Designing a nanobody against a Reyranella sigma factor

The target was a sigma factor from Reyranella, or possibly one domain of it. Its binding site was a largely helical surface with an adjoining loop.

Target sequence: MTISSIALPAAPTPALCRQWYERHDISAAVGLARRHRQLVVDIAASYAANGRPCSDLIAEGQVGLMRAICRFDPDGGFCFEVCAALHVHAAIFDRVRGRAG

Starting nanobody sequence: EVQLVESGGGLVQPGGSLRLSCAASGVTSSILVMGWFRQAPGKGREFVATHISLGSFRRTNYADSVKGRFTISRDNAGNSVYLQMNSLRAEDTAVYYCLFIPELRDLDLEENSYWGQGTQVTVSS

Structure prediction before any mutation:
Amino acid sequence: MTISSIALPAAPTPALCRQWYERHDISAAVGLARRHRQLVVDIAASYAANGRPCSDLIAEGQVGLMRAICRFDPDGGFCFEVCAALHVHAAIFDRVRGRAG
Amino acid sequence: EVQLVESGGGLVQPGGSLRLSCAASGVTSSILVMGWFRQAPGKGREFVATHISLGSFRRTNYADSVKGRFTISRDNAGNSVYLQMNSLRAEDTAVYYCLFIPELRDLDLEENSYWGQGTQVTVSS
């Protein structure tokens, strides 16, 4: 058994944020994105007329989530979920507002 | 200009309760996040609770140290946030700050965050 074959327990969100922020550990960024997929769906649903978001809204929210992962400062005082929610919202909101015009 | 007015702090015995209030004025757009942070003497500012409101999406988040004891709520008008603090302990002693984040296109959260001046909560037997 080598170190590369050892299964590690899932790290909590603050630890994943630290791993990504300090070391650019891509597996931490992937973990953050996967862990928060439902957050993206839930926010996208809040903009759907019937509460069922289309794939385009979810895709915009995923872009927002990735921006939050890239921009989040774990020493800034906010929890990651606030930053993620606001970036997901901003990405979807700009698309909806632009299409309304 | 956005202004935040905090109230409800004070001195209380362990096991007691307090209710903090924070009202915003001068806000011209939707308030997306309302919350509470605290800072004990000689420590950094600590997250306590947030209420997120994005369209019809709602979510509250709590620090593990206060979960089950503290409840954040928001009035229906959306300009006031409250923190009900029950079963208070000595380690809850801190200055409590409210936080508002309104709707903005700019994603710089620190520049778009509004903070109150703080209210002292002291838990002492």
């Amino acid at each position: 058994m080598t170190i590369s074959s050892i299964a590690l327990p899932a790290a909590p969100t603050p630890a994943l944020c630290r791993q990504w922020y300090e070391r650019h550990d891509i597996s931490a960024a992937v973990g953050l994105a996967r862990r928060h997929r439902q957050l993206v769906v839930d926010i996208a649903a809040s903009y759907a007329a019937n509460g069922r978001p289309c794939s385009d809204l979810i895709a915009e929210g995923q872009v927002g989530l990735m921006r939050a992962i890239c921009r989040f400062d774990p020493d800034g005082g906010f929890c990651f979920e606030v930053c993620a929610a606001l970036h997901v919202h901003a990405a979807i909101f700009d698309r909806v507002r632009g299409r309304a015009g | 200009e956005v202004q935040l007015v905090e109230s409800g702090g004070g001195l209380v015995q362990p096991g007691g309760s307090l209710r903090l209030s924070c009202a915003a004025s001068g806000v011209t757009s939707s308030i997306l996040v309302m919350g509470w942070f605290r800072q004990a003497p000689g420590k950094g500012r600590e997250f306590v609770a947030t209420h997120i409101s994005l369209g019809s999406f709602r979510r509250t988040n709590y620090a593990d140290s206060v979960k089950g004891r503290f409840t954040i709520s928001r009035d229906n008008a959306g300009n006031s946030v409250y923190l009900q603090m029950n079963s208070l302990r000595a380690e809850d002693t801190a200055v409590y700050y409210c936080l508002f984040i309104p709707e903005l296109r700019d994603l710089d959260l620190e520049e778009n965050s509004y903070w109150g001046q703080g209210t002292q909560v002291t838990v002492s037997s």

The target's helices supplied nonpolar residues such as L39, I43, V82, A85 and L86, along with polar ones such as D42, S46, H87 and H89, while the loop carried F78. Numbering is sequential along each chain and follows no antibody scheme. All structures and binding effects here were computed rather than measured, and should be read as predictions. The starting nanobody served as the first working design.

1. Substituting R to P at position 59, in CDR2, gave a mutant that ranked far worse. Arginine had formed a salt bridge with target D42, whereas the mutant could not be placed reliably. Proline removed the charge and may also have distorted the backbone, and R59 stayed.

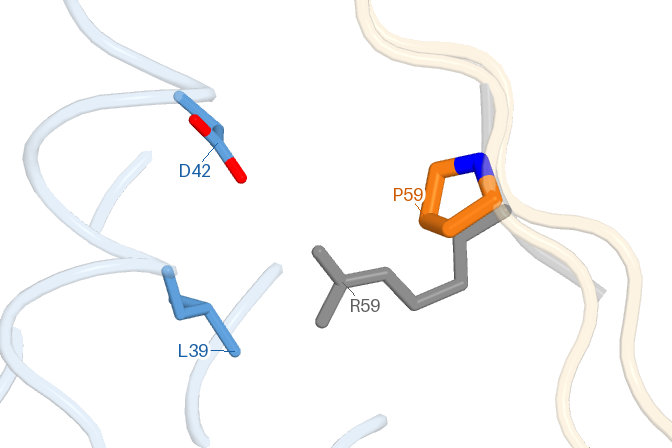
R to P at position 59 near target L39 and D42, with the old side chain gray, the new one orange and target residues blue. Throughout, dashed lines are the polar contacts of just the one model drawn; only those that persist from model to model count as bonds in the text.

2. Two CDR3 substitutions, L to G at position 109 and S to P at position 113, were predicted to diminish binding greatly. Leucine had rested against target C83 and L86, and serine had grazed target F78. The mutant's binding geometry was uncertain. Lost nonpolar surface or an altered loop shape could have been responsible, and neither substitution was kept.

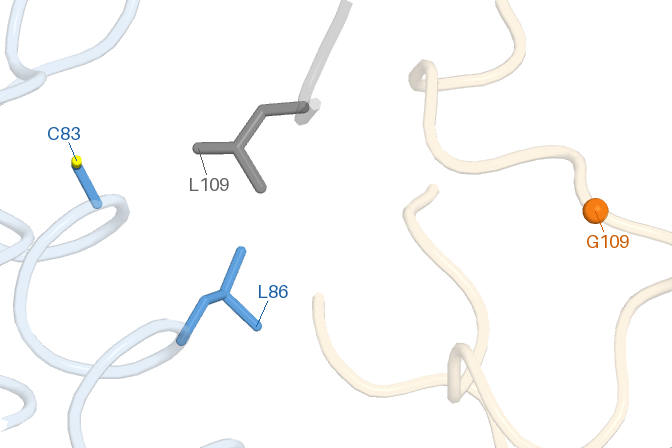
L to G at position 109, laid onto the earlier design's pose, with target C83 and L86.

3. With E to Y at position 103, in CDR3, the nanobody ranked worse. Glutamate had hydrogen-bonded to target H89, and no dependable arrangement emerged with tyrosine. A carboxylate may have suited that histidine better than a bulky ring did, and E103 remained.

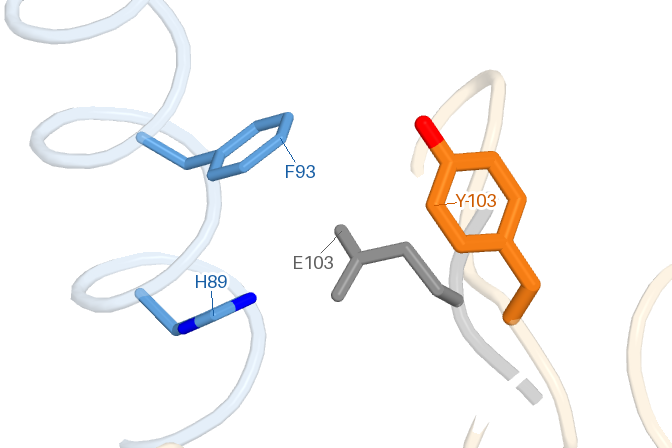
E to Y at position 103, with target H89 and F93.

4. The mutant with S to T at position 113 ranked better and became the working design. Both side chains only brushed target F78, so the contacts did not explain the gain. Threonine's branched side chain may have steadied this end of CDR3.

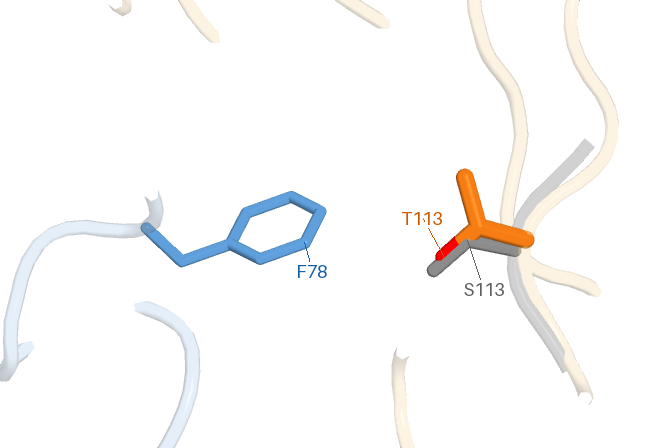
S to T at position 113, with target F78.

5. Together, L to I at position 54 and L to F at position 99 were predicted to boost binding, and both were carried forward. In CDR2, isoleucine kept leucine's contacts with target I43, A85 and H89 but lacked its backbone hydrogen bond to S46. In CDR3, phenylalanine replaced leucine against target F78, while binder L109 lost contact with target C83. A better nonpolar fit may have outweighed these losses, although neither substitution could be credited alone.

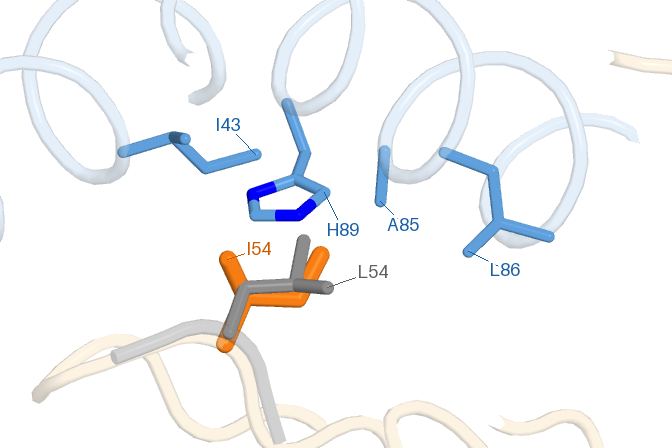
L to I at position 54, with target I43, A85, L86 and H89.

6. Combining F to R at position 57 with I to V at position 101 made the design rank far worse. The CDR2 phenylalanine had covered target L39, D42 and I43, and the CDR3 isoleucine had met target F78 and L86. The mutant had no trustworthy placement. Arginine might in principle pair with target D42, but both substitutions probably sacrificed nonpolar packing, and both were discarded.

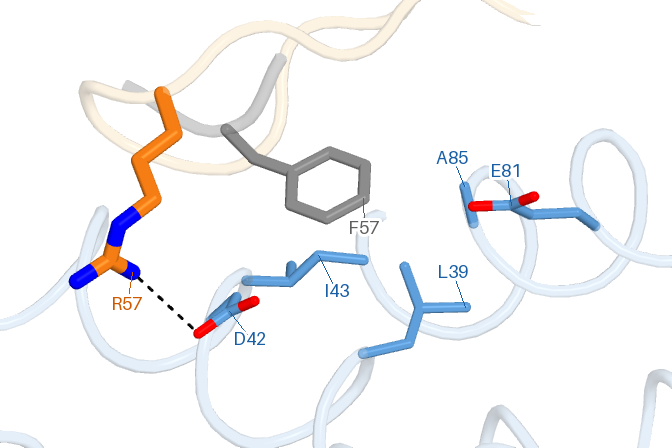
F to R at position 57, with target L39, D42, I43, E81 and A85.

7. Changing T to Y at position 113 was predicted to diminish binding sharply. Tyrosine lay against target F78, which threonine had only skimmed, but binder L107 lost its contact with target H87. The large ring may have displaced CDR3, gaining local contact at a cost elsewhere. Threonine was retained.

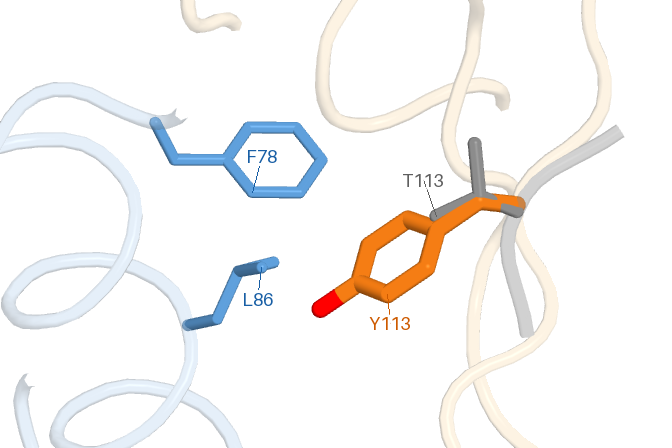
T to Y at position 113, with target F78 and L86.

8. A mutant with L to P at position 32 and G to P at position 55 ranked worse. In CDR1, proline contacted target L86 as leucine had. In CDR2, a faint contact with target S46 became a backbone hydrogen bond. Binder S56, L104 and L109 gained contacts with target S46, H87 and C83, respectively, while binder L107 lost target A90. These changes did not readily explain the decline, which may have reflected backbone strain. Neither proline was kept.

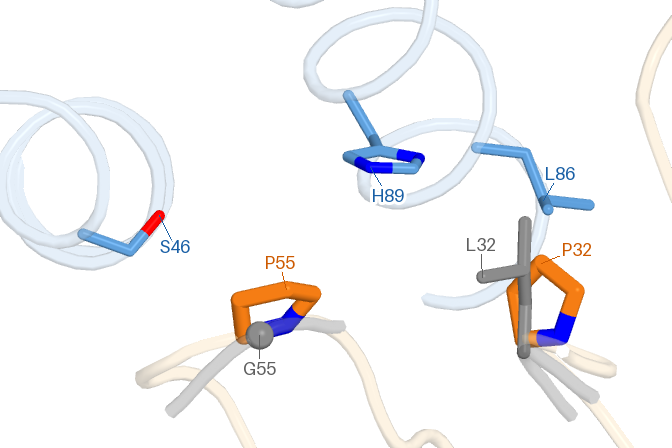
L to P at position 32 and G to P at position 55, with target S46, L86 and H89.

9. The substitution T to M at position 50, in CDR2, ranked far worse. Both residues sat against target V82, and binder T113 gained firmer contact with target F78, leaving no evident cause in the contacts. Methionine may have been too long for the space, and T50 stayed.

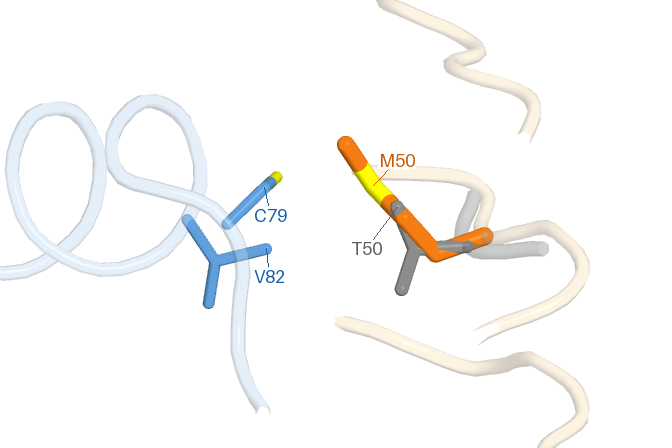
T to M at position 50, with target C79 and V82.

10. Predicted binding diminished with L to Q at position 32. Glutamine preserved the contact with target L86 and added a hydrogen bond to target H89. That bond perhaps failed to repay the cost of removing water from an amide beside a nonpolar residue. The working design kept leucine.

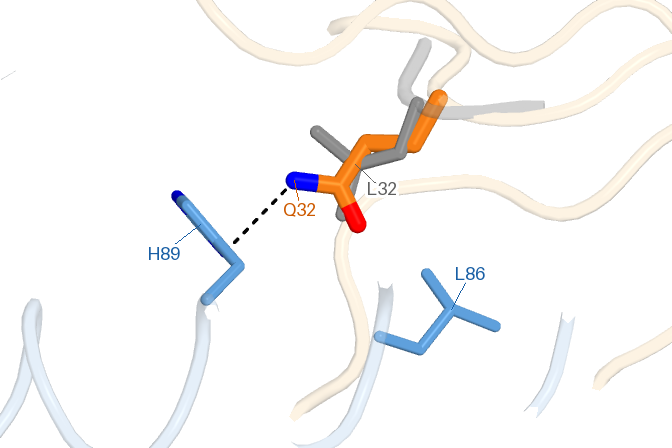
L to Q at position 32, with target L86 and H89.

11. Pairing L to E at position 32 with I to M at position 101 produced a mutant that ranked far worse. Both original residues had touched target L86, with isoleucine also reaching F78, but the mutant's orientation was unresolved. A charge beside this nonpolar patch, a more flexible side chain against it, or both may have spoiled the fit. The pair was dropped.

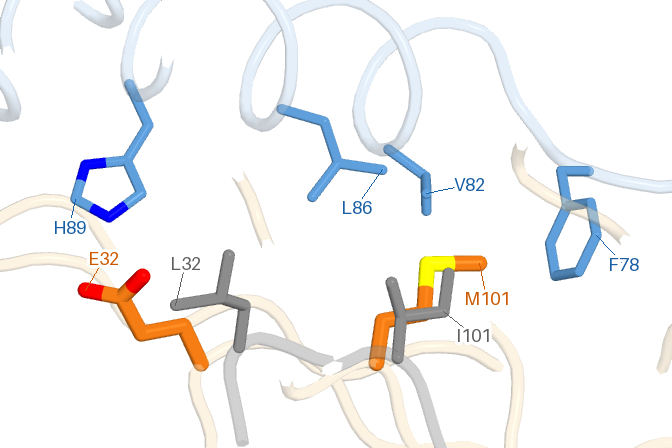
I to M at position 101 and L to E at position 32, with target F78, V82, L86 and H89.

12. The nanobody ranked worse with R to Y at position 59. Tyrosine leaned on target E81 but could not replace the salt bridge to target D42. Taken with the proline mutant, this suggested that the acidic patch favored a positive partner, and arginine remained.

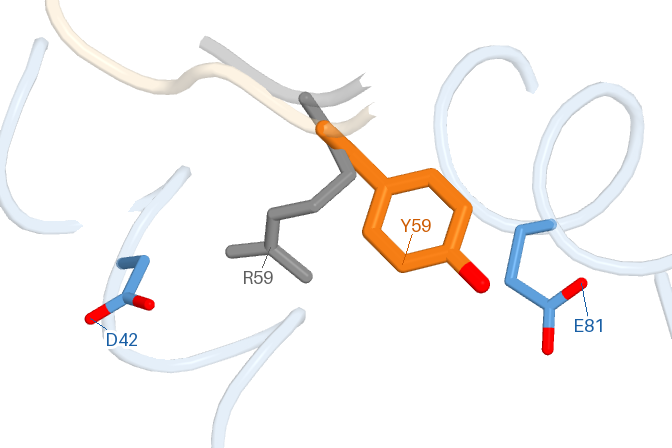
R to Y at position 59, with target D42 and E81.

13. In CDR3, F to R at position 99 and L to N at position 107 were jointly predicted to diminish binding. Arginine still met target F78. Leucine had lain against target H87 and A90, whereas asparagine only grazed A90 and D94. Binder V33 and T50 gained contact with target F78, and binder L109 with target L86. Burying a charge or losing leucine's packing may have outweighed those gains, and neither substitution was adopted.

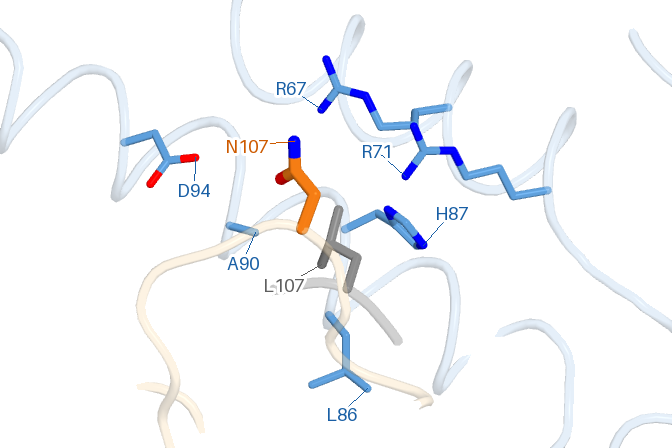
L to N at position 107, with target R67, R71, L86, H87, A90 and D94.

14. The mutant with F to L at position 99 and L to Y at position 107 ranked better, becoming the working design. The restored leucine maintained contact with target F78. Tyrosine kept the contacts with target H87 and A90, reached R67 and R71, and hydrogen-bonded to D94, with a backbone hydrogen bond to R71 as well. Binder L32 gained contact with target H89 and binder L104 with target H87, while binder E103 lost its packing and hydrogen bond with target H89. A ring tipped with a hydroxyl plausibly suited this mixed surface, although tyrosine's effect was not isolated.

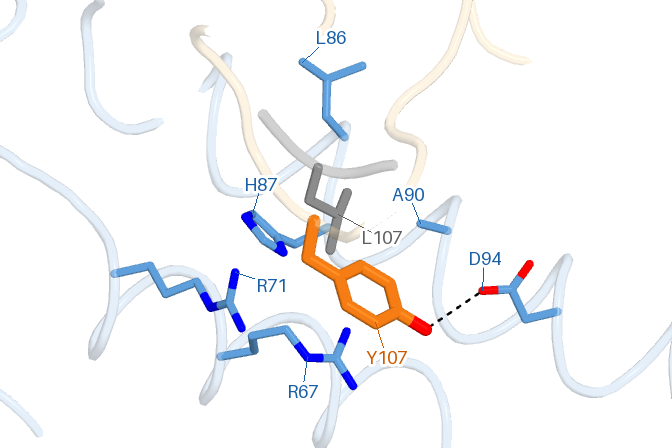
L to Y at position 107, with target R67, R71, L86, H87, A90 and D94.

15. Substituting G to H at position 55 was predicted to boost binding, and histidine was carried forward. Glycine had scarcely reached target S46, whereas histidine settled against both S46 and Y47. Binder E103 regained its hydrogen bond to target H89, although binder I52 lost contact with target E81 and binder S56 lost a backbone hydrogen bond to target S46. The ring probably covered surface that glycine had left open.

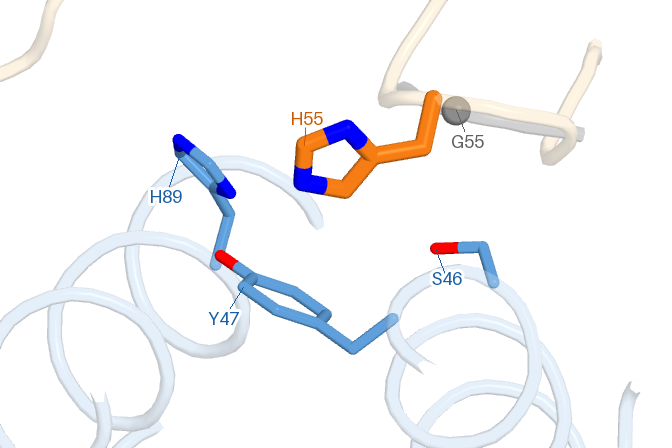
G to H at position 55, with target S46, Y47 and H89.

16. With F to D at position 57 and L to Q at position 104, the mutant ranked far worse. Aspartate gave up phenylalanine's packing against target L39, D42 and I43 and brought a like charge near D42. In CDR3, glutamine made no lasting contact where leucine had met target L86 and H87. Binder Y107 lost target R67 and its hydrogen bond to D94 but gained L86. Binder D106 formed a salt bridge with target R71, and binder L109 touched target C83. Repulsion and lost packing probably outweighed these gains, and neither substitution was kept.

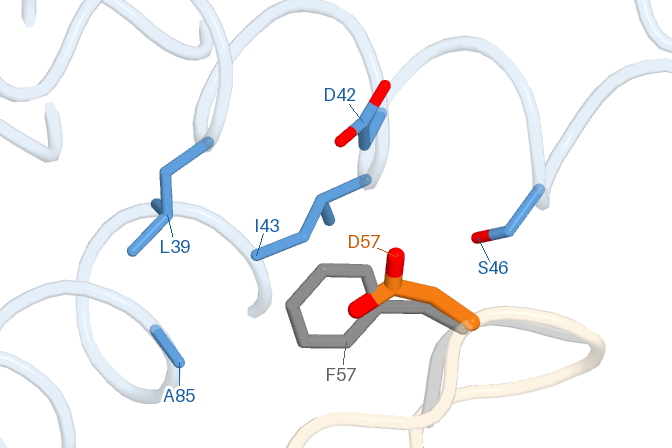
F to D at position 57, with target L39, D42, I43, S46 and A85.

The best design was mutant 15, which ranked far better than the start and had a confidently predicted interface. It carried L to I at position 54, G to H at position 55, L to Y at position 107 and S to T at position 113.

Final nanobody sequence: EVQLVESGGGLVQPGGSLRLSCAASGVTSSILVMGWFRQAPGKGREFVATHISIHSFRRTNYADSVKGRFTISRDNAGNSVYLQMNSLRAEDTAVYYCLFIPELRDYDLEENTYWGQGTQVTVSS

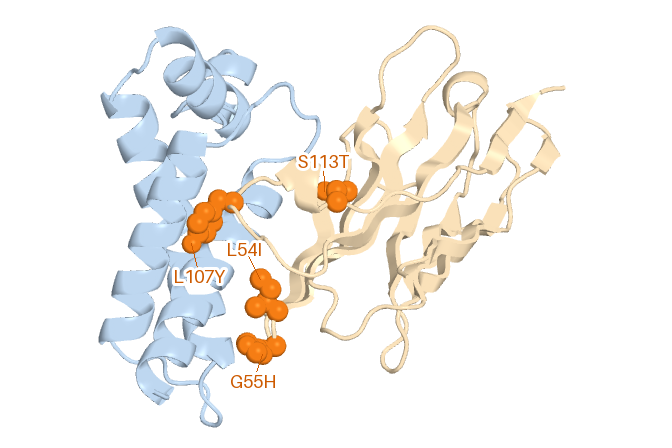
The final complex, with the target pale blue, the binder pale orange and side chains that differ from the start as orange spheres.

Overall, the predictions favored largely nonpolar cover for target F78, V82, A85 and L86, supplied by binder L32, V33, F37, T50, I52, L99, I101, L104 and L109, with I54 and F57 extending it over target I43. Around this core they favored a positive residue at binder position 59 for target D42 and E81, glutamate at 103 for target H89, and histidine at 55 for target S46 and Y47. The best design also had tyrosine at 107, spanning target R67, H87, A90 and D94, and a compact threonine at 113. The predictions disfavored methionine at binder position 50 and tyrosine at 103 or 113, as well as the mutants that introduced loop prolines or put polar or charged residues at 32, 57, 99 or 104, although many of those were tested only in pairs.